Side-chain swaps in a minibinder against a Ruminococcus ParB N-terminal domain protein

The target was a ParB N-terminal domain-containing protein from Ruminococcus, possibly a single domain of it. Its site combined an extended N-terminal segment, helices bearing charged and nonpolar side chains, and two isoleucines on strands.

Target sequence: MNTPQFDLGAMLSAPQTAIQQIPCDQLKPYHNHKFELYSGERLEDMVASIKENGVLSPIIVQPIEDGYEILIGHNRWNASKLAGLPTVPAIVKTGLTEDEAEMYVIESNVMQRGAPFPVK

Starting sequence of the 88-residue minibinder: SLLKKAIDALEKWFNEMMADLLKRVKNKKTKKQARALMNQYFDSMIDQVNANVVFLPPEIRKKLLEVFRKLLGEFKKVEAEILKEFDQ

The predicted pose of the binder on its target:
Amino acid sequence: MNTPQFDLGAMLSAPQTAIQQIPCDQLKPYHNHKFELYSGERLEDMVASIKENGVLSPIIVQPIEDGYEILIGHNRWNASKLAGLPTVPAIVKTGLTEDEAEMYVIESNVMQRGAPFPVK
Amino acid sequence: SLLKKAIDALEKWFNEMMADLLKRVKNKKTKKQARALMNQYFDSMIDQVNANVVFLPPEIRKKLLEVFRKLLGEFKKVEAEILKEFDQ
Repeated sequence: MNTPQFDLGAMLSAPQTAIQQIPCDQLKPYHNHKFELYSGERLEDMVASIKENGVLSPIIVQPIEDGYEILIGHNRWNASKLAGLPTVPAIVKTGLTEDEAEMYVIESNVMQRGAPFPVK
Repeated sequence: SLLKKAIDALEKWFNEMMADLLKRVKNKKTKKQARALMNQYFDSMIDQVNANVVFLPPEIRKKLLEVFRKLLGEFKKVEAEILKEFDQ
């Protein structure tokens, strides 16, 4: 199931890499992830939608020694596990410095108003 | 300009996402199913935009996110209209 993809990299002759299906058990939350995951009705809705419709857009991850670390999409990953999906669609970003990876994490949380623990 | 092209791409993509949502939501039988689908679209749009703006020059990123926040406001209005249809 494909939704429209937003890709500014294509305008800059640097399109995004291909989407990969990554086993849920190889994915780990970002090591300094300070925001609570969805709970209650919000989480239940996400799980139900994923069961019915699949994951609509890929999460963003980077490789680590033993799997992949999530930069964007922690709630979809958590909901996918609860939905019983074996894999999650992901775009793998390689070669990021620690500061660059942290920018992905910080920016995604700033935009999501209503998160229980805001970005410092 | 890069800013104008980025804004045009964002608005075009947002309209495509909204059209796609409206097409899929028509097949939902309950308010809960429609709400759950729209919540996933909302999160998906935020995540996609954030993934694409991280390394833009700060002034361009700020202006693009200002436009996006207005578009998300329009999303919430459409969401409310759709959910209201299930109350009938």

The binder's first helix lay against target Pro4 and Phe6, its second ran across the site from target Asp45 past Arg76 to Tyr104, and its third reached target Glu107 and Met111. Each mutant was made from and compared with the working design, meaning the best so far. All structures and binding effects here were computed, and only experiments could confirm them.

1. Arg24→Lys and Asp47→Tyr were assessed together, and the mutant was predicted to fall far short of the starting design. Binder Arg24 had touched target Met1 and hydrogen-bonded to the Asn2 backbone, whereas lysine made no lasting contact. Tyr47 reached target Ser108 and Gln112 but gave up the aspartate's salt bridge to Arg76. Losing that charge pair was a plausible cost, although neither swap was isolated.

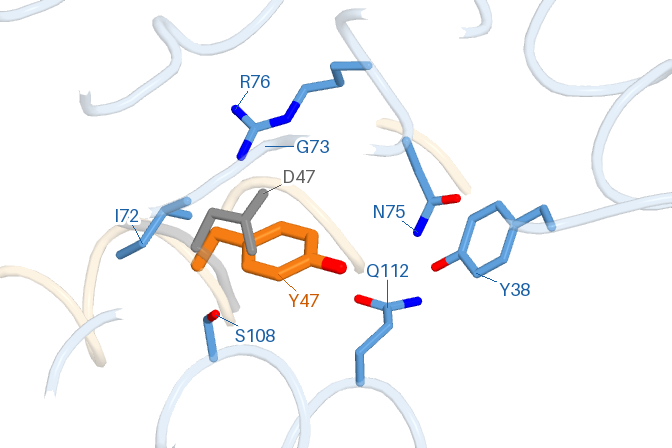
Binder Asp47→Tyr, with the old side chain gray and the new one orange, beside target Ile72, Arg76, Ser108 and Gln112 in blue. Dashes in these pictures mark polar contacts in a single prediction; a bond that most other predictions lack is treated as absent in the text.

2. With Arg35→Glu and Leu65→Tyr, predicted binding stayed about the same. Binder position 35 lost its salt bridges to target Glu41 and Asp45, but binder Lys32 took up both, which may have cushioned the charge reversal. Tyr65 kept the leucine's contact with target Met111 and added a hydrogen bond to Glu107.

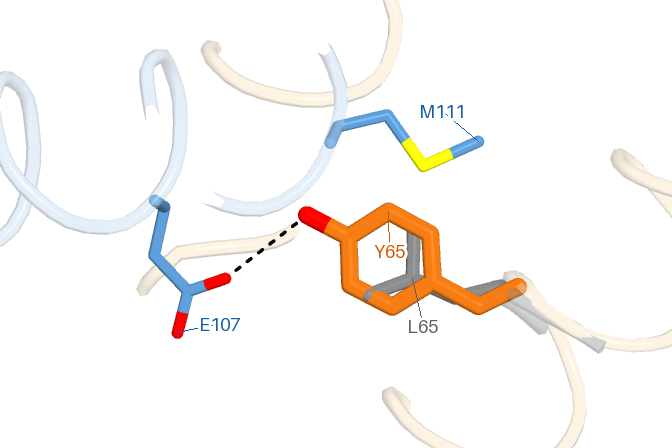
Binder Leu65→Tyr beside target Glu107 and Met111.

3. The mutant carrying Leu2→Ile and Met17→Leu was expected to bind about as well as the working design. Binder position 2 only grazed the target with either side chain. Leu17 lost the methionine's contact with target Thr3 but still lay against Pro4, so these conservative swaps altered little.

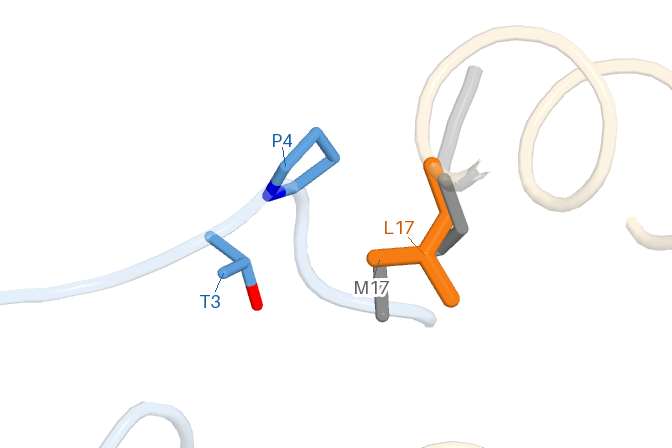
Binder Met17→Leu with target Thr3 and Pro4.

4. Given Leu10→Thr and Ala51→Ile, the binder was predicted to underperform the working design by a wide margin. Thr10 still met target Phe6, and Ile51 touched target Ile72 as well as Ile60, so the contacts at these positions did not explain the drop. A polar threonine may have suited the aromatic ring poorly, or isoleucine may have crowded a space that fitted alanine.

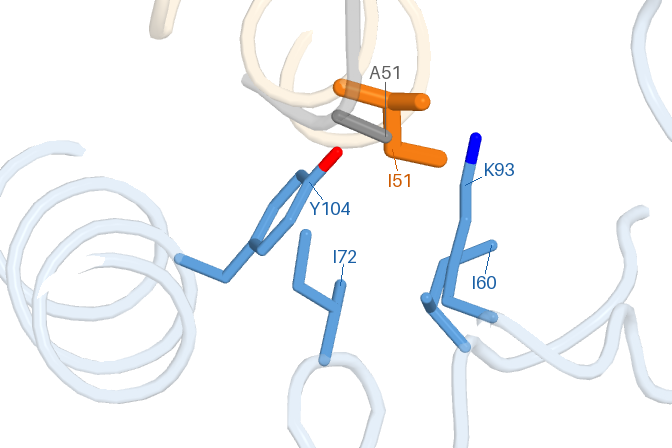
Binder Ala51→Ile among target Ile60, Ile72, Lys93 and Tyr104.

5. After Ala6→Lys and Gln40→Lys, computed binding went down sharply. Binder Gln40 had rested against target Met46 and Leu56, hydrogen-bonding to Ser49 and the backbone of Gly54 and Leu56. Lys40 lost this network, while position 6 stayed peripheral. The whole binder shifted, and its Trp13 and Glu16 let go of target Pro4. A long, positive side chain at position 40 was the likelier cause.

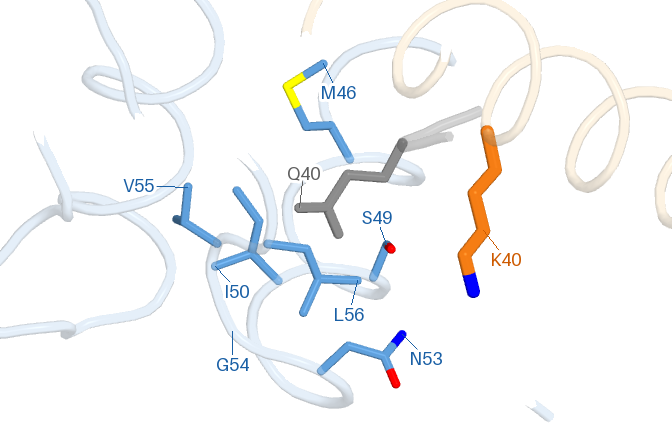
Binder Gln40→Lys near target Met46, Ser49, Gly54 and Leu56.

6. The Asp47→Tyr and Gln48→Tyr mutant was expected to bind less tightly than the working design. Both rings found partners, Tyr47 around target Pro58, Ile60 and Ile72, and Tyr48 along target Thr3 to Phe6. However, the salt bridge to target Arg76 disappeared again, as did the hydrogen bond from binder Gln48 to the target Phe6 backbone. The added packing apparently did not repay these losses.

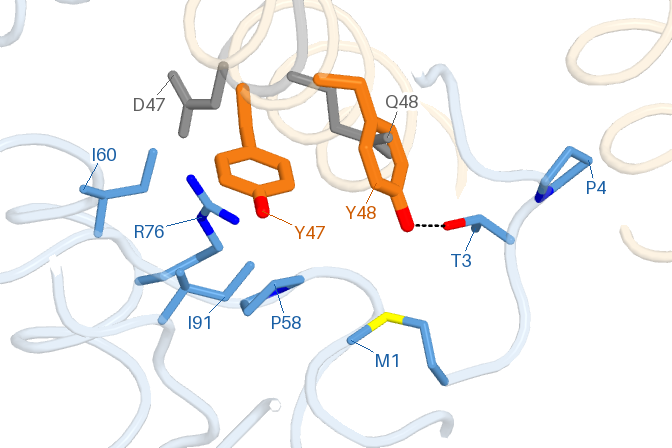
Binder Gln48→Tyr and Asp47→Tyr with target Thr3, Pro4, Pro58, Ile60 and Arg76.

7. When Arg35→Asn and Ala36→Leu were assessed, the modelled binder performed much like the working design. Leu36 met target Asp45 and Ser49 as alanine had, keeping a hydrogen bond made through its own backbone. Asn35 lost the salt bridges to target Glu41 and Asp45, a second sign that this arginine was dispensable.

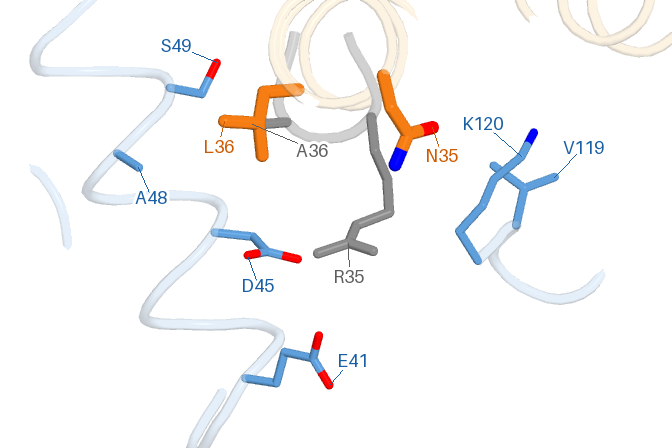
Binder Ala36→Leu and Arg35→Asn with target Glu41, Asp45, Ser49 and Val119.

8. With Gln40→Asp and Arg69→Ala, predicted binding went up. The shorter Asp40 kept the hydrogen bond to target Ser49 and the contact with Leu56, but not the bonds to the target backbone. Binder position 69 traded target Met111 for Phe117, and binder Lys32 replaced Arg35 opposite target Glu41 and Asp45. These contacts offered no clear reason for the gain, though an acid at position 40 and one fewer arginine may have suited a site containing target Arg42 and Arg76. Both swaps entered the working design.

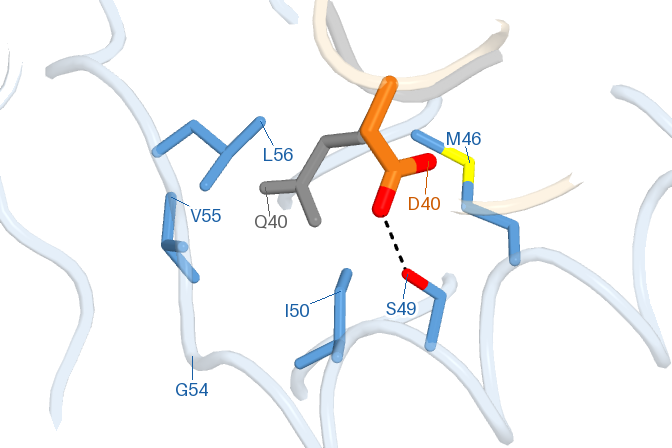
Binder Gln40→Asp near target Met46, Ser49, Gly54 and Leu56.

9. The mutant with Asn52→Val and Arg61→Lys was expected to bind about as tightly as the new working design. Val52 could not make the asparagine's hydrogen bonds to the backbone of target Phe6 and Leu8, yet it still nestled against both residues. Lys61 formed a salt bridge with target Glu107, which the arginine had only brushed. Either the hydrogen bonds mattered little or the new bridge offset their loss.

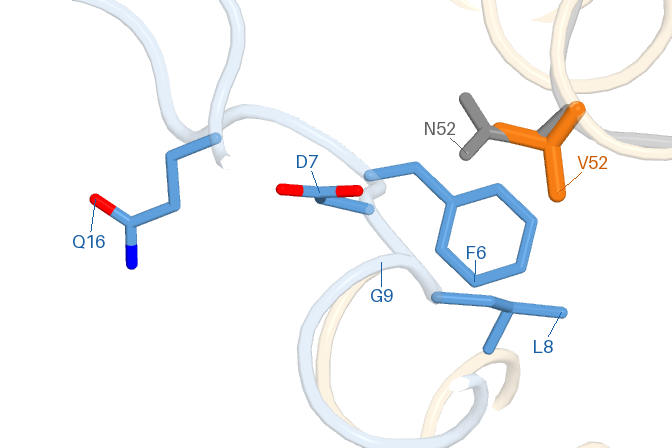
Binder Asn52→Val alongside target Phe6, Asp7 and Leu8.

10. Asp43→Thr and Asp47→Thr were assessed, and the binder was predicted to do far worse than the working design. Binder Asp43 had hydrogen-bonded to target Tyr38 and paired with Arg42, while binder Asp47 had paired with target Arg76. The mutant could not be placed reliably on the target, so its contacts were unknown. The result suggested that one or both acids anchored the second helix.

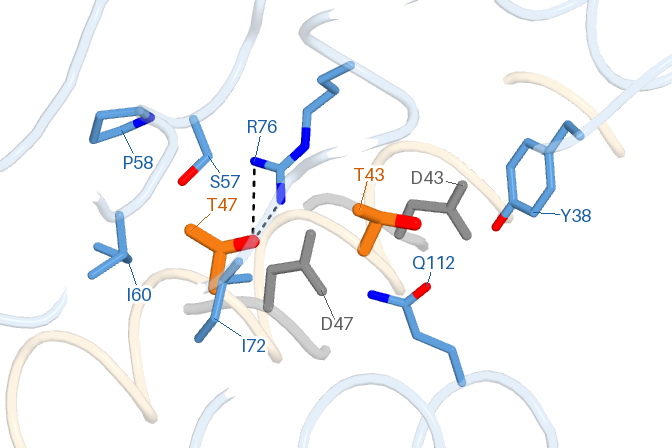
Binder Asp47→Thr and Asp43→Thr with target Tyr38, Ile72 and Arg76.

11. Following Gln33→Lys and Val49→Leu, computed binding held roughly steady. Binder position 33 only skimmed target Glu52, and the added positive charge produced no salt bridge. Leu49 lay against target Phe6 as valine had, so the ring seemed to accept either aliphatic partner.

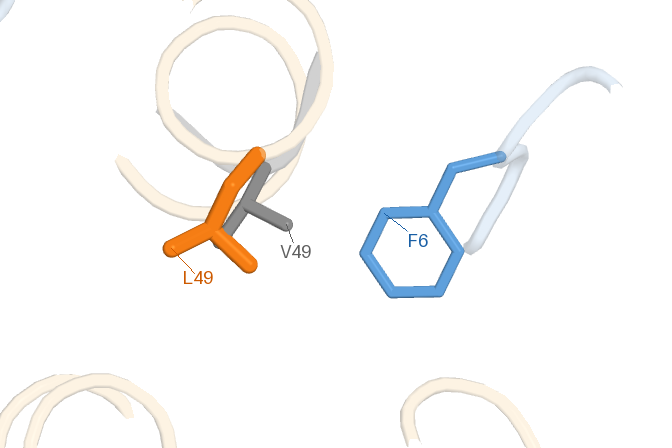
Binder Val49→Leu beside target Phe6.

12. The Arg24→Glu and Leu65→Ile mutant was expected to roughly match the working design in affinity. Binder Arg24 by then made only glancing contacts, and glutamate made none that lasted. Ile65 drew back from target Met111, while binder Arg35 regained its bridges to target Glu41 and Asp45. Neither swapped position appeared critical in this background.

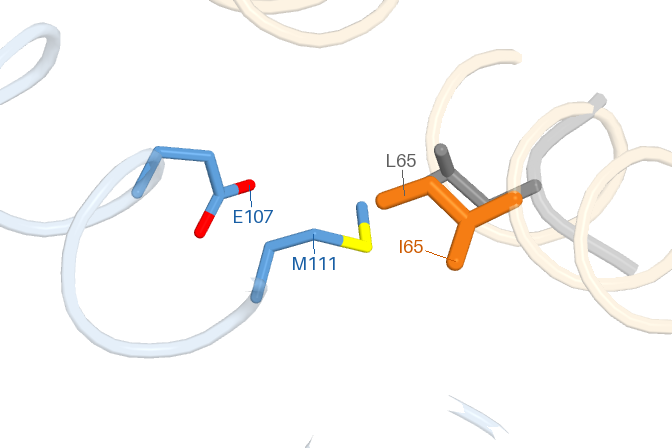
Binder Leu65→Ile with target Glu107 and Met111.

13. Assessed with Asp20→Asn and Asn50→Thr, the binder was predicted to outperform the working design. Asn20 stayed on target Pro4, adding contact with Thr3 and a hydrogen bond to the Asn2 backbone. Thr50 gave up a hydrogen bond to the target Glu107 backbone but still touched Glu107, Ser108 and Met111, and newly reached Ile72, whose nonpolar side chain may have suited threonine's methyl group. Either swap could have supplied the gain, and both were carried forward.

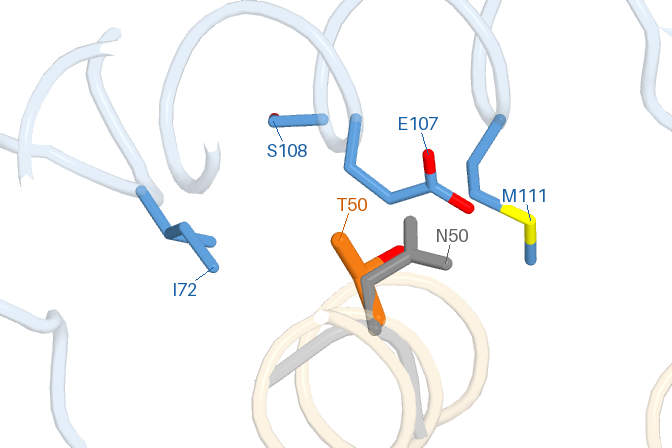
Binder Asn50→Thr among target Ile72, Glu107, Ser108 and Met111.

14. With Ile46→Leu and Gln48→Met, modelled binding stayed about level with the updated working design. Leu46 kept target Met111 and added Gln112. Met48 lost the hydrogen bond to the target Phe6 backbone but lay against Gln5 and Ser57. That bond thus looked expendable, which pointed, without proof, to position 47 or the bulk of Tyr48 as the trouble in mutant 6.

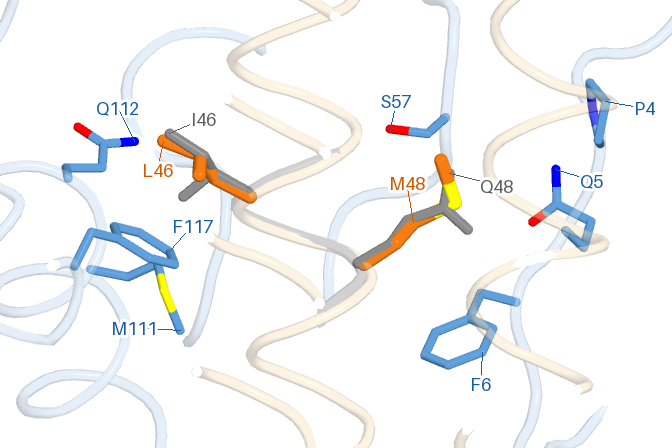
Binder Gln48→Met and Ile46→Leu with target Gln5, Phe6, Ser57, Met111 and Gln112.

15. The mutant bearing Phe42→Glu and Asn52→Gly was expected to bind more weakly than the working design. Gly52 lost the hydrogen bonds and most of the packing with target Phe6 and Leu8, and Glu42 lost a faint contact with target Pro118. Binder Asp43 also lost its bridge to target Arg42. Since valine had been tolerated at position 52, missing bulk or glycine's tendency to loosen helices was a reasonable explanation, though Glu42 may have contributed.

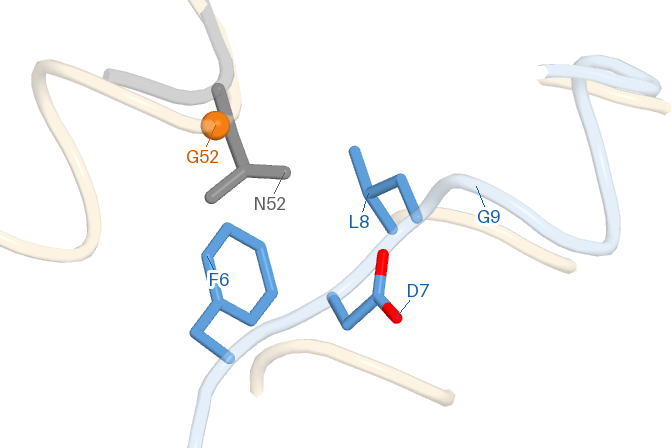
Binder Asn52→Gly alongside target Phe6, Asp7, Leu8 and Gly9.

16. Ile46→Leu and Lys76→Arg were assessed, and the binder was predicted to perform like the working design. Leu46 again held target Met111, this time with Ala115. Binder Lys76 had lacked a stable partner, whereas arginine hydrogen-bonded to the backbone of target Pro116 and Phe117. Binder Leu72 meanwhile lost target Phe117, so the new contacts may simply have replaced old ones.

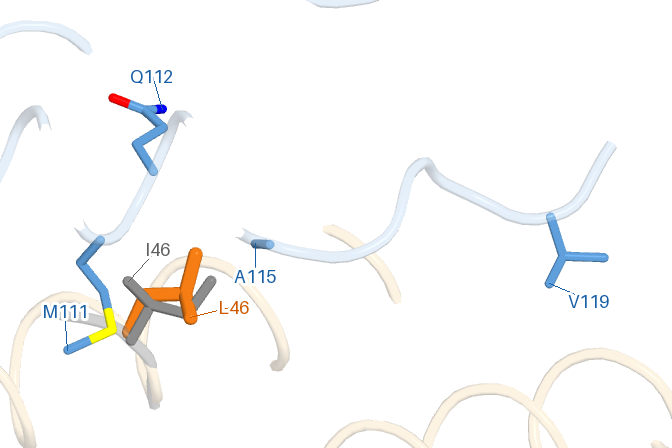
Binder Ile46→Leu near target Met111, Gln112, Ala115 and Val119.

17. After Glu16→Asn and Tyr41→Leu, predicted binding was essentially unchanged. Asn16 touched target Pro4 as glutamate had. Leu41 kept target Leu56 but no longer reached Thr3, and binder Asp40 gained a salt bridge to target Arg76. A smaller nonpolar side chain seemed sufficient at position 41.

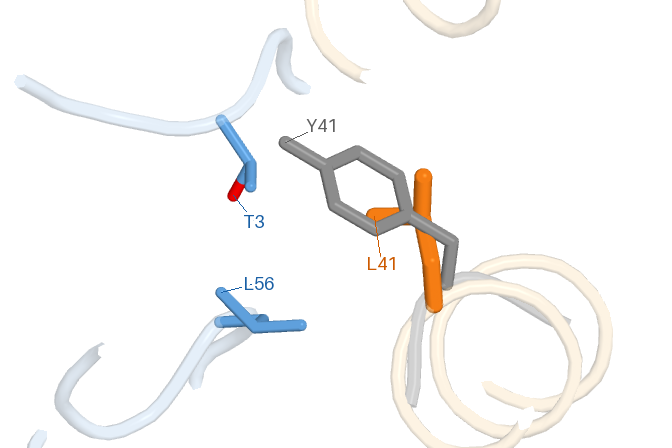
Binder Tyr41→Leu beside target Thr3 and Leu56.

The best predicted design overall was mutant 13, which differed from the start by Asp20→Asn, Gln40→Asp, Asn50→Thr and Arg69→Ala.

Final sequence: SLLKKAIDALEKWFNEMMANLLKRVKNKKTKKQARALMNDYFDSMIDQVTANVVFLPPEIRKKLLEVFAKLLGEFKKVEAEILKEFDQ

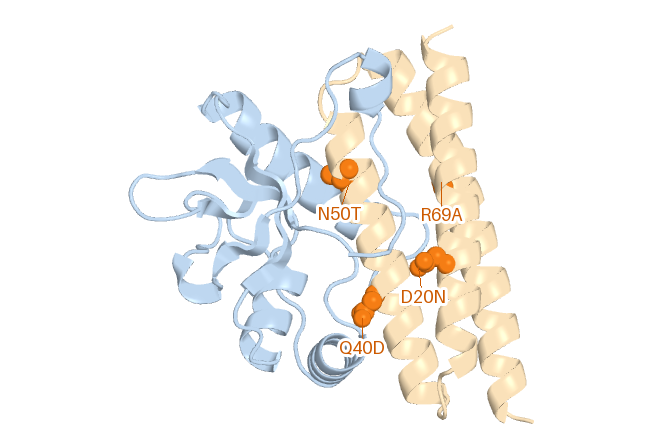
The final complex, with the target pale blue, the binder pale orange and the side chains that differ from the start as orange spheres.

The predictions favored a binder with an acidic middle on its second helix: Asp43 facing target Tyr38 and Arg42, Asp47 facing target Arg76, and Asp40 hydrogen-bonding to target Ser49. Further along they favored compact side chains, with binder Thr50 and Ala51 against target Ile72 and Ile60, and an aliphatic residue at position 46 against target Met111. Asp40 arrived with Ala69, and Thr50 with Asn20, so each gain belonged to a pair.

The target's N-terminal segment was held by binder Asn20 and by nonpolar side chains at positions 10, 13, 17 and 49, with either asparagine or valine serving at 52. Binder Trp13 was never swapped, nor were Val54 and Phe55, which lay on target Met103 and Tyr104, so their roles rested on modelled contacts alone. Binder positions 33, 35 and 65 appeared permissive.

The predictions argued against replacing the binder's acids at 43 and 47, and against lysine at 40, glycine at 52, or isoleucine at 51 together with threonine at 10, although each warning came from a double mutant. Overall, they favored preserving the central charge pairs and a close fit over adding contacts with larger side chains.